Notebook on a nanobody against a transketolase C-terminal domain

Target, transketolase C-terminal domain-containing protein: MRLAREKTPVITTEETPFEIGKAQIFFESKNPETTIIVTGALVYKALLVAKKLEEEEGIGLIVVNLSTIKPLDKETILSAVKRAPKVVTVEEHQVFGGMGSAVAEMLAENFPAPQEFVGVKDKFGQSGTPDELLEHYGLGVAHIKEAVKKVLSR
Starting nanobody, numbered straight along the chain rather than by an antibody scheme: DVQLVESGGGLVQPGGSLRLSCAYSGSIYNILAMDWYRQAPGKERELVAGIDIVDSPYADSTNYADSVKGRFTISRDSAKNTVYLQMNSLKPEDTAVYYCNASKAEGGRLRSYWGQGTQVTVSS

Predicted starting complex, target first:
């Protein structure tokens, strides 16, 4: 799939090929307690959650943007989770078999940590109902905040 | 590319009320949240109230600093591109410059845009 761009950003290429497939830490609070691992445009909701929870409740987060699931950037994820060992994964697709499952499997093998999953849940047997409202409802800022608070209690 | 204009500040007696307004214009698509901050002399700027609009039109959510809960109300009129802060039961410790802030998604980041501020003085 190709996205059309209306502006031409300038990107240097010498460093970019080596960094392809790496996760990025887009936000880290001073005293992080929870790592959010997020894909796609949901990164903006996660960043807003991190800003607000620190400002409103003093809850520290790390936000990791995960651009690829295969291969998974284990080193970046483990570095963040070891510093903030409560995990929330956030993805647009259904949670079964997605990014959250890949992260959970890797953590189980390397550094077990509590994990809450935010993503679209499949509706078995349903037809004729637009799924976009359910997807949007289940991926809101409030739902991500709730998942962070839930994982903190574990 | 986002312009924020605050108004409605002034001098008020303790126990009084003020309503602040923040009109936003320019490149306003992808604004995810609007917030009111305040800064008293010699203190760091602090969050007062916020409204998250990233999930609009399905949901807007509001949040408040503990020191203002029950006294201040943030609201939004999207038709007028304006956010309001209704401030009731004002106390001398509410004296500050109040700033409007917009958090906008740009280039894989949240960027902050700030107004120039409006002074609120609570004095007997």
């Amino acid at each position: 799939m190709r996205l059309a761009r209306e502006k031409t950003p300038v990107i240097t290429t010498e460093e970019t090929p080596f960094e392809i497939g790496k996760a990025q830490i887009f936000f880290e609070s001073k005293n992080p307690e929870t790592t959010i691992i997020v894909t796609g445009a949901l990164v903006y909701k996660a960043l807003l959650v991190a800003k607000k929870l620190e400002e409103e409740e003093g809850i520290g987060l790390i936000v990791v943007n995960l651009s690829t699931i295969k291969p998974l950037d284990k080193e970046t994820i483990l570095s963040a989770v070891k510093r903030a060992p409560k995990v929330v994964t956030v993805e647009e697709h259904q949670v079964f078999g997605g990014m959250g499952s890949a992260v959970a499997e890797m953590l189980a093998e390397n550094f077990p940590a509590p994990q809450e999953f935010v993503g679209v849940k499949d509706k078995f047997g349903q037809s004729g109902t637009p799924d976009e409202l359910l997807e949007h409802y289940g991926l809101g800022v409030a739902h991500i905040k709730e998942a962070v608070k839930k994982v903190l209690s574990r | 590319d986002v312009q924020l204009v605050e108004s409605g500040g002034g001098l008020v007696q303790p126990g009084g009320s003020l309503r602040l307004s923040c009109a936003y214009s320019g490149s306003i698509y992808n604004i995810l949240a609007m917030d009111w901050y305040r800064q008293a002399p010699g203190k760091e700027r602090e969050l007062v109230a916020g409204i998250d609009i990233v999930d609009s039109p399905y949901a807007d959510s509001t949040n408040y600093a503990d020191s203002v809960k029950g006294r201040f109300t943030i609201s939004r009129d999207s038709a007028k591109n304006t956010v309001y802060l209704q401030m009731n039961s004002l106390k001398p410790e509410d004296t500050a410059v109040y700033y409007c802030n917009a958090s906008k998604a740009e280039g894989g980041r949240l960027r902050s845009y700030w107004g120039q501020g409006t002074q609120v003085t609570v004095s007997s």
The structures and the binding outcomes in these notes all come from a structure prediction model; none of them was measured at the bench.

With A33->Q and D55->S, the predicted association of this binder with the target seems to deteriorate, and by a large margin. A33, in CDR1, rests on the target's L48. D55, in CDR2, forms a salt bridge with the target's K45, touches G140, hydrogen-bonds through its side chain to the backbone of V141, and uses its own backbone to reach H136. The mutant gives no pose clear enough to read new contacts from. Serine has no charge to offer K45, which may be part of the loss, but Q33 changes too. Neither swap is kept.

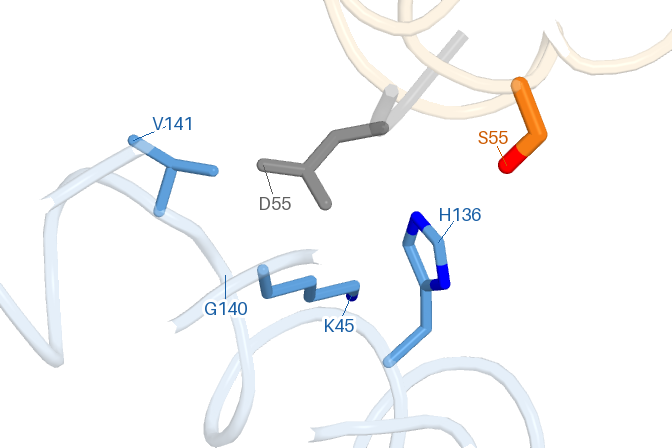
Close-up of D55->S laid onto the earlier design's pose, old side chain in gray, new one in orange, and target residues K45, H136, G140 and V141 in blue. These views use one predicted model apiece and draw its polar contacts as dashes; the text goes by what most predictions agree on, which may be fewer bonds.

Carrying D55->E and S103->Y, the binder is predicted to bind worse than the best design so far, which is still the starting nanobody. S103, in CDR3, hydrogen-bonds to the target's K51 in that design. Glutamate keeps the negative charge of D55 but is longer, and tyrosine is far bulkier than serine, so a poorer fit at either place is a reasonable guess. The model settles on no trustworthy pose, so the guess can't be checked. Both swaps are dropped.

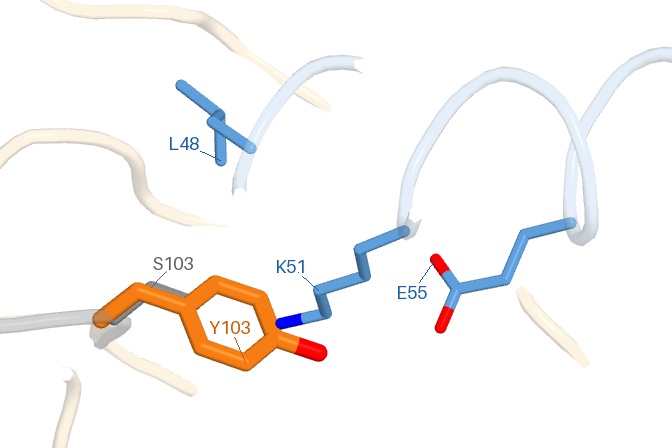
Close-up of S103->Y laid onto the earlier design's pose, with target residues L48, K51 and E55.

Against the best design so far, L32->R plus D35->E likely loses on binding, and the predicted drop is large. Both positions are in CDR1. L32 lies against the target's Y44, while D35 forms salt bridges with K51 and K52. Glutamate could still pair with those lysines, but arginine replaces a greasy side chain with a positive one on a lysine-rich surface, which probably doesn't help. The new contacts are too uncertain to say more, and the starting nanobody stays in front.

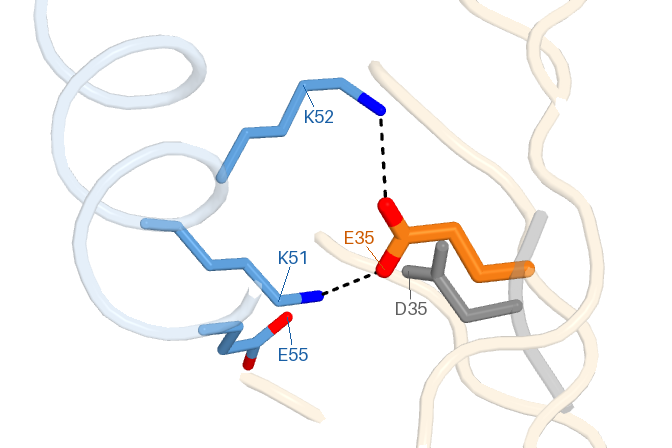
Close-up of D35->E, with target residues K51, K52 and E55.

D35->R with S112->V vs. the best design so far: weaker, by a wide predicted margin. D35 is the residue that faces K51 and K52 in salt bridges, and S112, in CDR3, only grazes K51. Arginine reverses the charge at 35, so attraction to two lysines would turn into repulsion. That is the likeliest reason, though the valine can't be ruled out as a contributor and the mutant has no reliable pose. Nothing is carried forward.

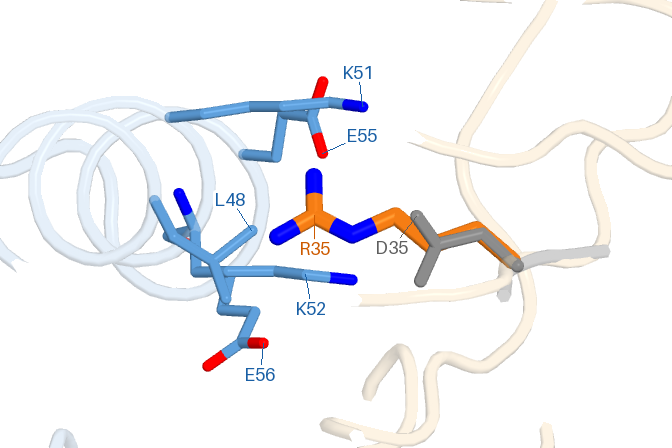
Close-up of D35->R laid onto the earlier design's pose, with target residues L48, K51, K52, E55 and E56.

With the best design so far as the baseline, L32->N and Y58->L together lower the predicted affinity for the target by a lot. L32 covers Y44 from CDR1, and Y58, in CDR2, rests on the target's L133 and H136. Asparagine is polar where leucine was greasy; leucine at 58 stays greasy but gives up the aromatic ring. Either change could hurt, and with no dependable pose the two can't be separated. The baseline is unchanged.

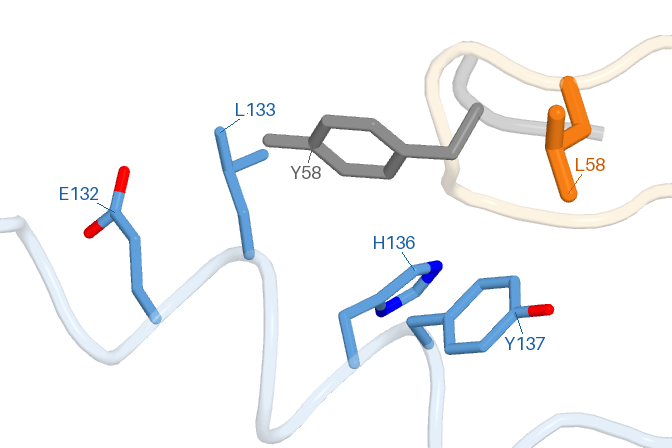
Close-up of Y58->L laid onto the earlier design's pose, with target residues E132, L133, H136 and Y137.

After L32->R and Y58->I, the binder likely binds more loosely, according to the model. The same two contact areas are involved: L32 on Y44, and Y58 on L133 and H136. Arginine brings charge to the first, and isoleucine brings a smaller side chain without a ring to the second. A loss of contact with Y44, L133 and H136 would fit the result, but the model doesn't place this mutant firmly enough to show it. L32 and Y58 both stay.

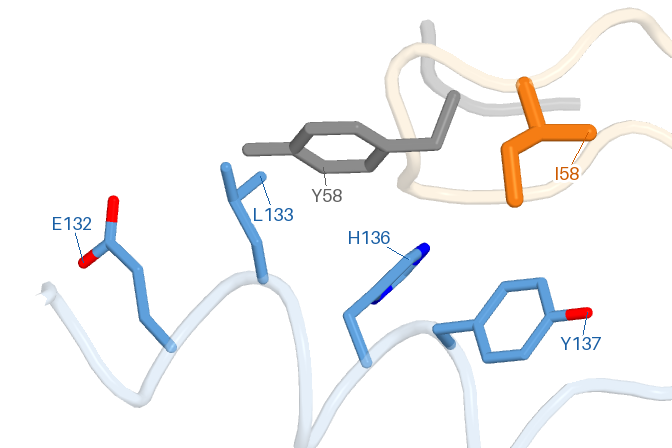
Close-up of Y58->I laid onto the earlier design's pose, with target residues E132, L133, H136 and Y137.

With D55->T and Y58->H, the predicted association with the target seems to deteriorate sharply. Both swaps are in CDR2. Threonine, like serine, is uncharged and can't keep the salt bridge that D55 makes with K45. Histidine is still a ring, but smaller and more polar than the tyrosine that rests on L133 and H136. The lost charge is a plausible part of the drop; how much belongs to the histidine is unknown, since the pose is again unclear. The mutant is set aside.

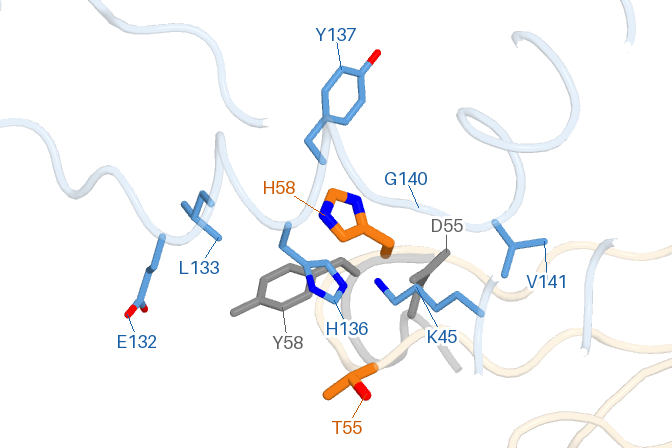
Close-up of D55->T and Y58->H laid onto the earlier design's pose, with target residues K45, E132, L133, H136, Y137, G140 and V141.

Carrying L32->K and Y58->R, the binder is predicted to bind much worse than the best design so far. Two largely greasy contacts, L32 on Y44 and Y58 on L133 and H136, are each given a long, positively charged side chain. The target already shows several lysines around this site, so extra positive charge is likely unwelcome. No credible pose comes out to confirm it, and neither swap is kept.

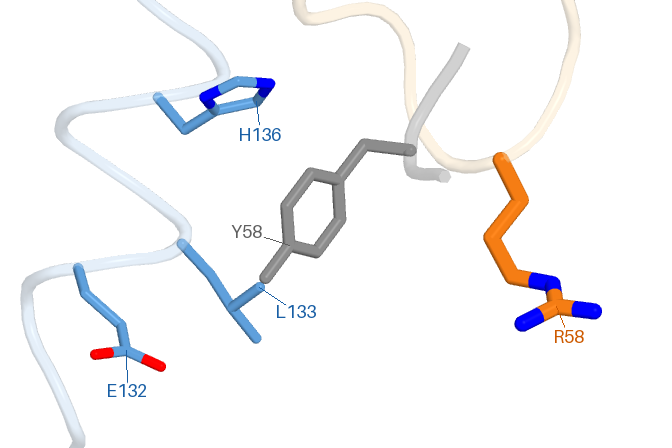
Close-up of Y58->R laid onto the earlier design's pose, with target residues E132, L133 and H136.

Against the best design so far, D55->G plus S103->N likely loses on binding, with a large predicted drop. Glycine has no side chain, so the salt bridge to K45 and the side-chain hydrogen bond to the backbone of V141 can't form. Asparagine at 103 is still polar and could in principle hydrogen-bond to K51 as serine does. The missing aspartate is therefore the easier suspect, but the pair was only modelled together and its pose is not reliable. D55 and S103 remain.

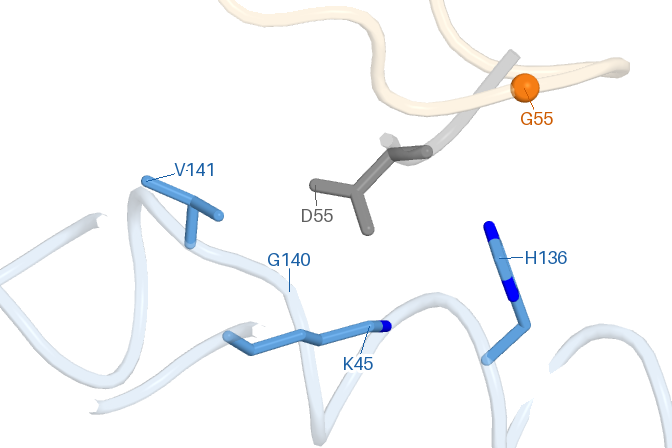
Close-up of D55->G laid onto the earlier design's pose, with target residues K45, H136, G140 and V141.

A105->G with S112->D vs. the best design so far: stronger, in the model's prediction. Both swaps are in CDR3. A105 lies against Y44, and G105 keeps only a slight contact there. S112 merely brushes K51, whereas D112 forms a salt bridge with it. The binder also shifts on the target: D35 loses its salt bridge with K51, and V54 leaves K45 and L48. The new charge pair probably helps outweigh those losses, though the glycine's share is unknown. Both swaps are carried forward.

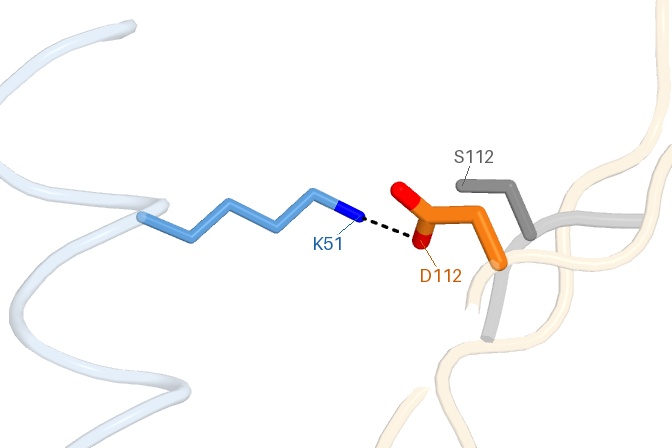
Close-up of S112->D, with target residue K51.

With that design as the baseline, V54->N and G108->Y together raise the predicted affinity for the target. V54, in CDR2, has no lasting contact by now, and N54 adds only a light touch on G140 and V141. In CDR3, G108 offers just a backbone hydrogen bond to Y44. Y108 keeps that bond and sets its ring against F18, F26 and V43. The pose moves again, and D55 gains a salt bridge with K45. An aromatic side chain suits a greasy patch like this one, so Y108 is the likelier source of the gain. Both swaps are kept.

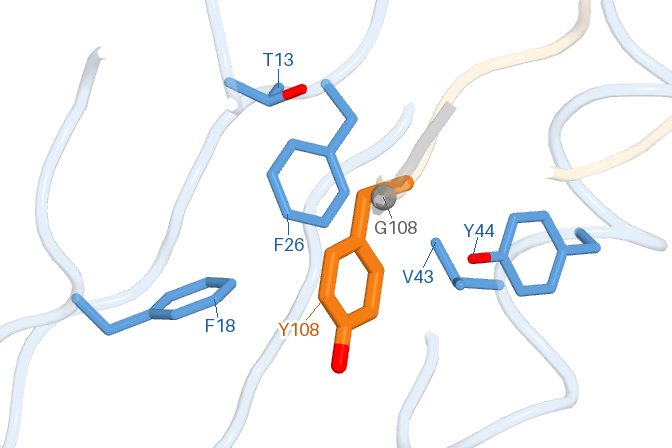
Close-up of G108->Y, with target residues T13, F18, F26, V43 and Y44.

After Y58->V and G107->F, the binder likely binds as before, by the model's estimate. Y58 now rests on L134 and hydrogen-bonds through its side chain to the backbone of L134 and E135; V58 can't make those bonds and sits on G138 instead. G107, in CDR3, lightly touches T13 and Y44, and F107 makes a backbone hydrogen bond to Y44. N54 also gains contact with G140 and a side-chain hydrogen bond to the backbone of V141. Gains and losses may roughly cancel. A tie replaces nothing, so Y58 and G107 stay.

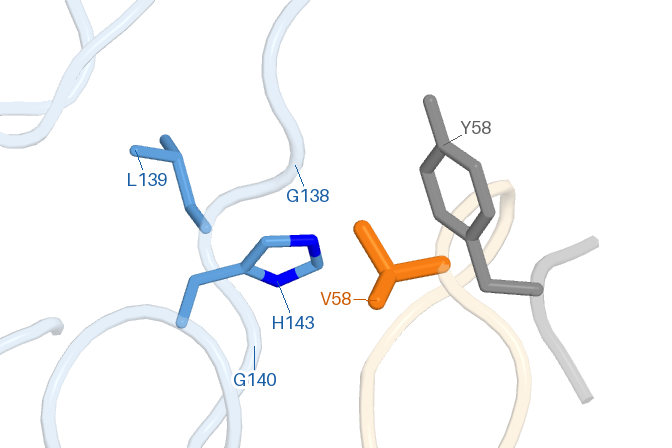
Close-up of Y58->V, the old binder laid onto the new pose, with target residues G138, L139, G140 and H143.

With E106->A and L110->P, the predicted association with the target seems to deteriorate badly. Both positions are in CDR3. E106 only skims Y44, and A106 loses even that. L110 lies across L47, L48 and K51; P110 still covers the two leucines but not K51. The damage spreads further: A33 comes off L48, and N101 and S103 lose their hydrogen bonds to K51. The contacts show what goes missing but not which swap causes it. Neither is adopted.

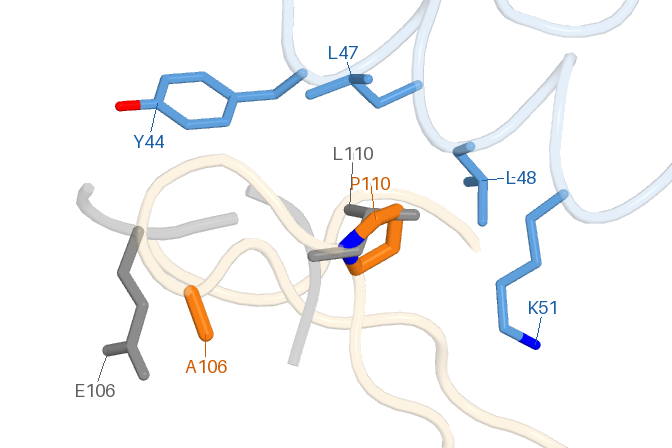
Close-up of L110->P and E106->A, with target residues Y44, L47, L48 and K51.

Carrying G107->N and L110->V, the binder is predicted to bind better than the best design so far. N107 makes a backbone hydrogen bond to Y44, and V110, smaller but still greasy, keeps all of L110's contacts with L47, L48 and K51. Elsewhere the picture is mixed. L32 reaches L48 and Y58 reaches L139, but Y37 loses its hydrogen bond to E55, Y58 its bond to the backbone of L134, and N101 its bond to K51. D112 also ends up near E55, a like charge. The contacts don't single out a cause. Both swaps are carried forward.

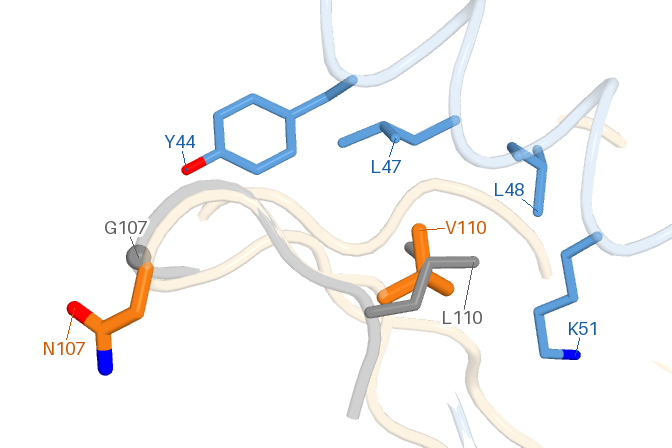
Close-up of L110->V and G107->N, with target residues Y44, L47, L48 and K51.

Against this updated design, N54->I plus N107->D likely loses on binding, as the model sees it. I54 sits more firmly on G140 than N54 did, yet D107 gives up the backbone hydrogen bond to Y44 and keeps only a faint contact. With the pose shifted, A33 leaves L48 and Y58 leaves L139. The lost contacts probably outweigh the one gained at G140, but they can't be assigned to one swap. N54 and N107 stay.

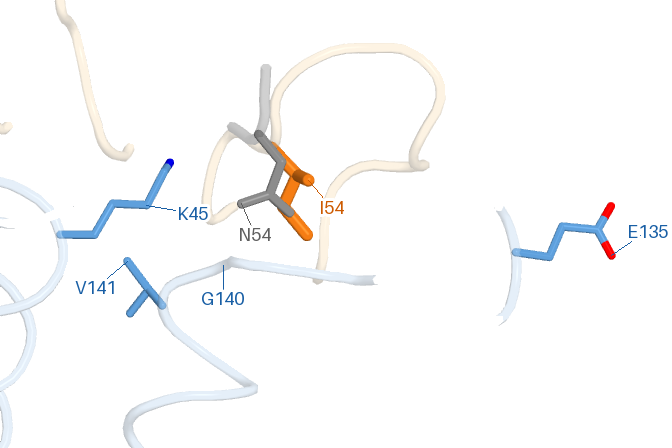
Close-up of N54->I, with target residues K45, E135, G140 and V141.

N54->I with S103->N vs. the best design so far: weaker, again as a prediction. I54 makes only passing contact with K45 and G138. N103 does more than the serine, resting on L48 and hydrogen-bonding to K51, so the local change at 103 doesn't explain the drop. D52, in CDR2, loses its salt bridge with K52, which may be part of it. Neither swap is kept.

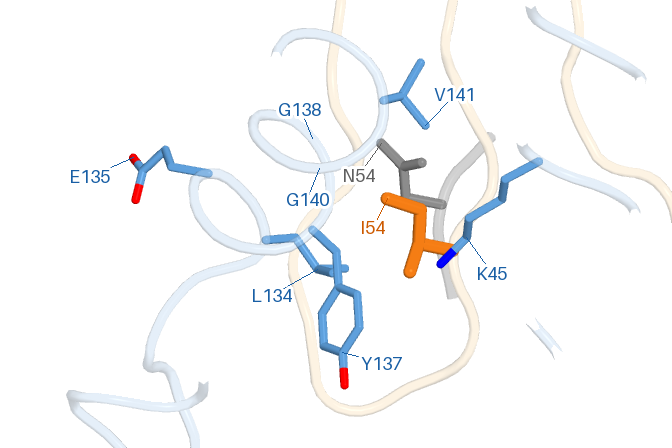
Close-up of N54->I, with target residues K45, L134, E135, Y137, G138, G140 and V141.

The best design overall is therefore the one carrying V54->N, A105->G, G107->N, G108->Y, L110->V and S112->D, and it is predicted to bind far better than the starting nanobody: DVQLVESGGGLVQPGGSLRLSCAYSGSIYNILAMDWYRQAPGKERELVAGIDINDSPYADSTNYADSVKGRFTISRDSAKNTVYLQMNSLKPEDTAVYYCNASKGENYRVRDYWGQGTQVTVSS

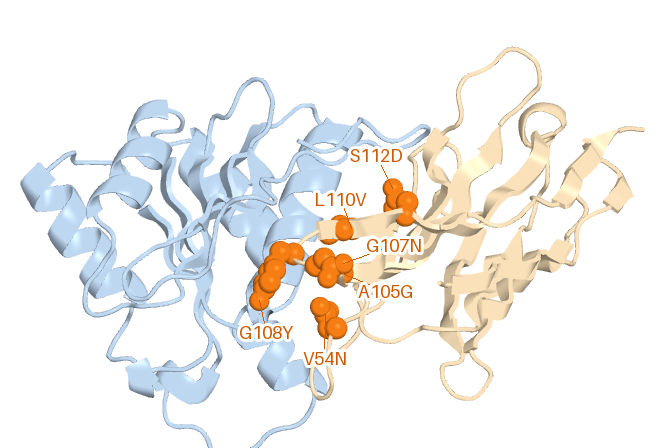
The whole final complex, target in pale blue and binder in pale orange, with the side chains that differ from the start shown as orange spheres.

What the predictions favor for this target is negative charge facing its lysines and greasy or aromatic side chains between them. In the final model, D35 and D52 pair with K52, D52 also with K145, and D112 with K51. Arginine at 35 came with a large predicted loss, and even glutamate lost there, though L32 changed alongside it. D55 is worth keeping: serine, threonine, glycine and glutamate all lost, each with a partner swap, although D55 is not among the main contacts of the final model.

Position 32 favors leucine, against Y44 and L48; arginine, lysine and asparagine all appeared in losing pairs. Position 58 favors tyrosine, near V120, L134 and L139; only valine held level, and that was alongside F107. Position 108 favors an aromatic ring for F18, F26 and V43, and position 110 a compact greasy side chain such as valine over L47 and L48, not proline. At 107, asparagine sat in a winning pair and aspartate in a losing one, while at 54 isoleucine lost twice, so added grease there is not favored. The things to avoid are positive charge near the lysines and more negative charge near E55. Every swap was modelled in a pair, so these are leanings to test one at a time.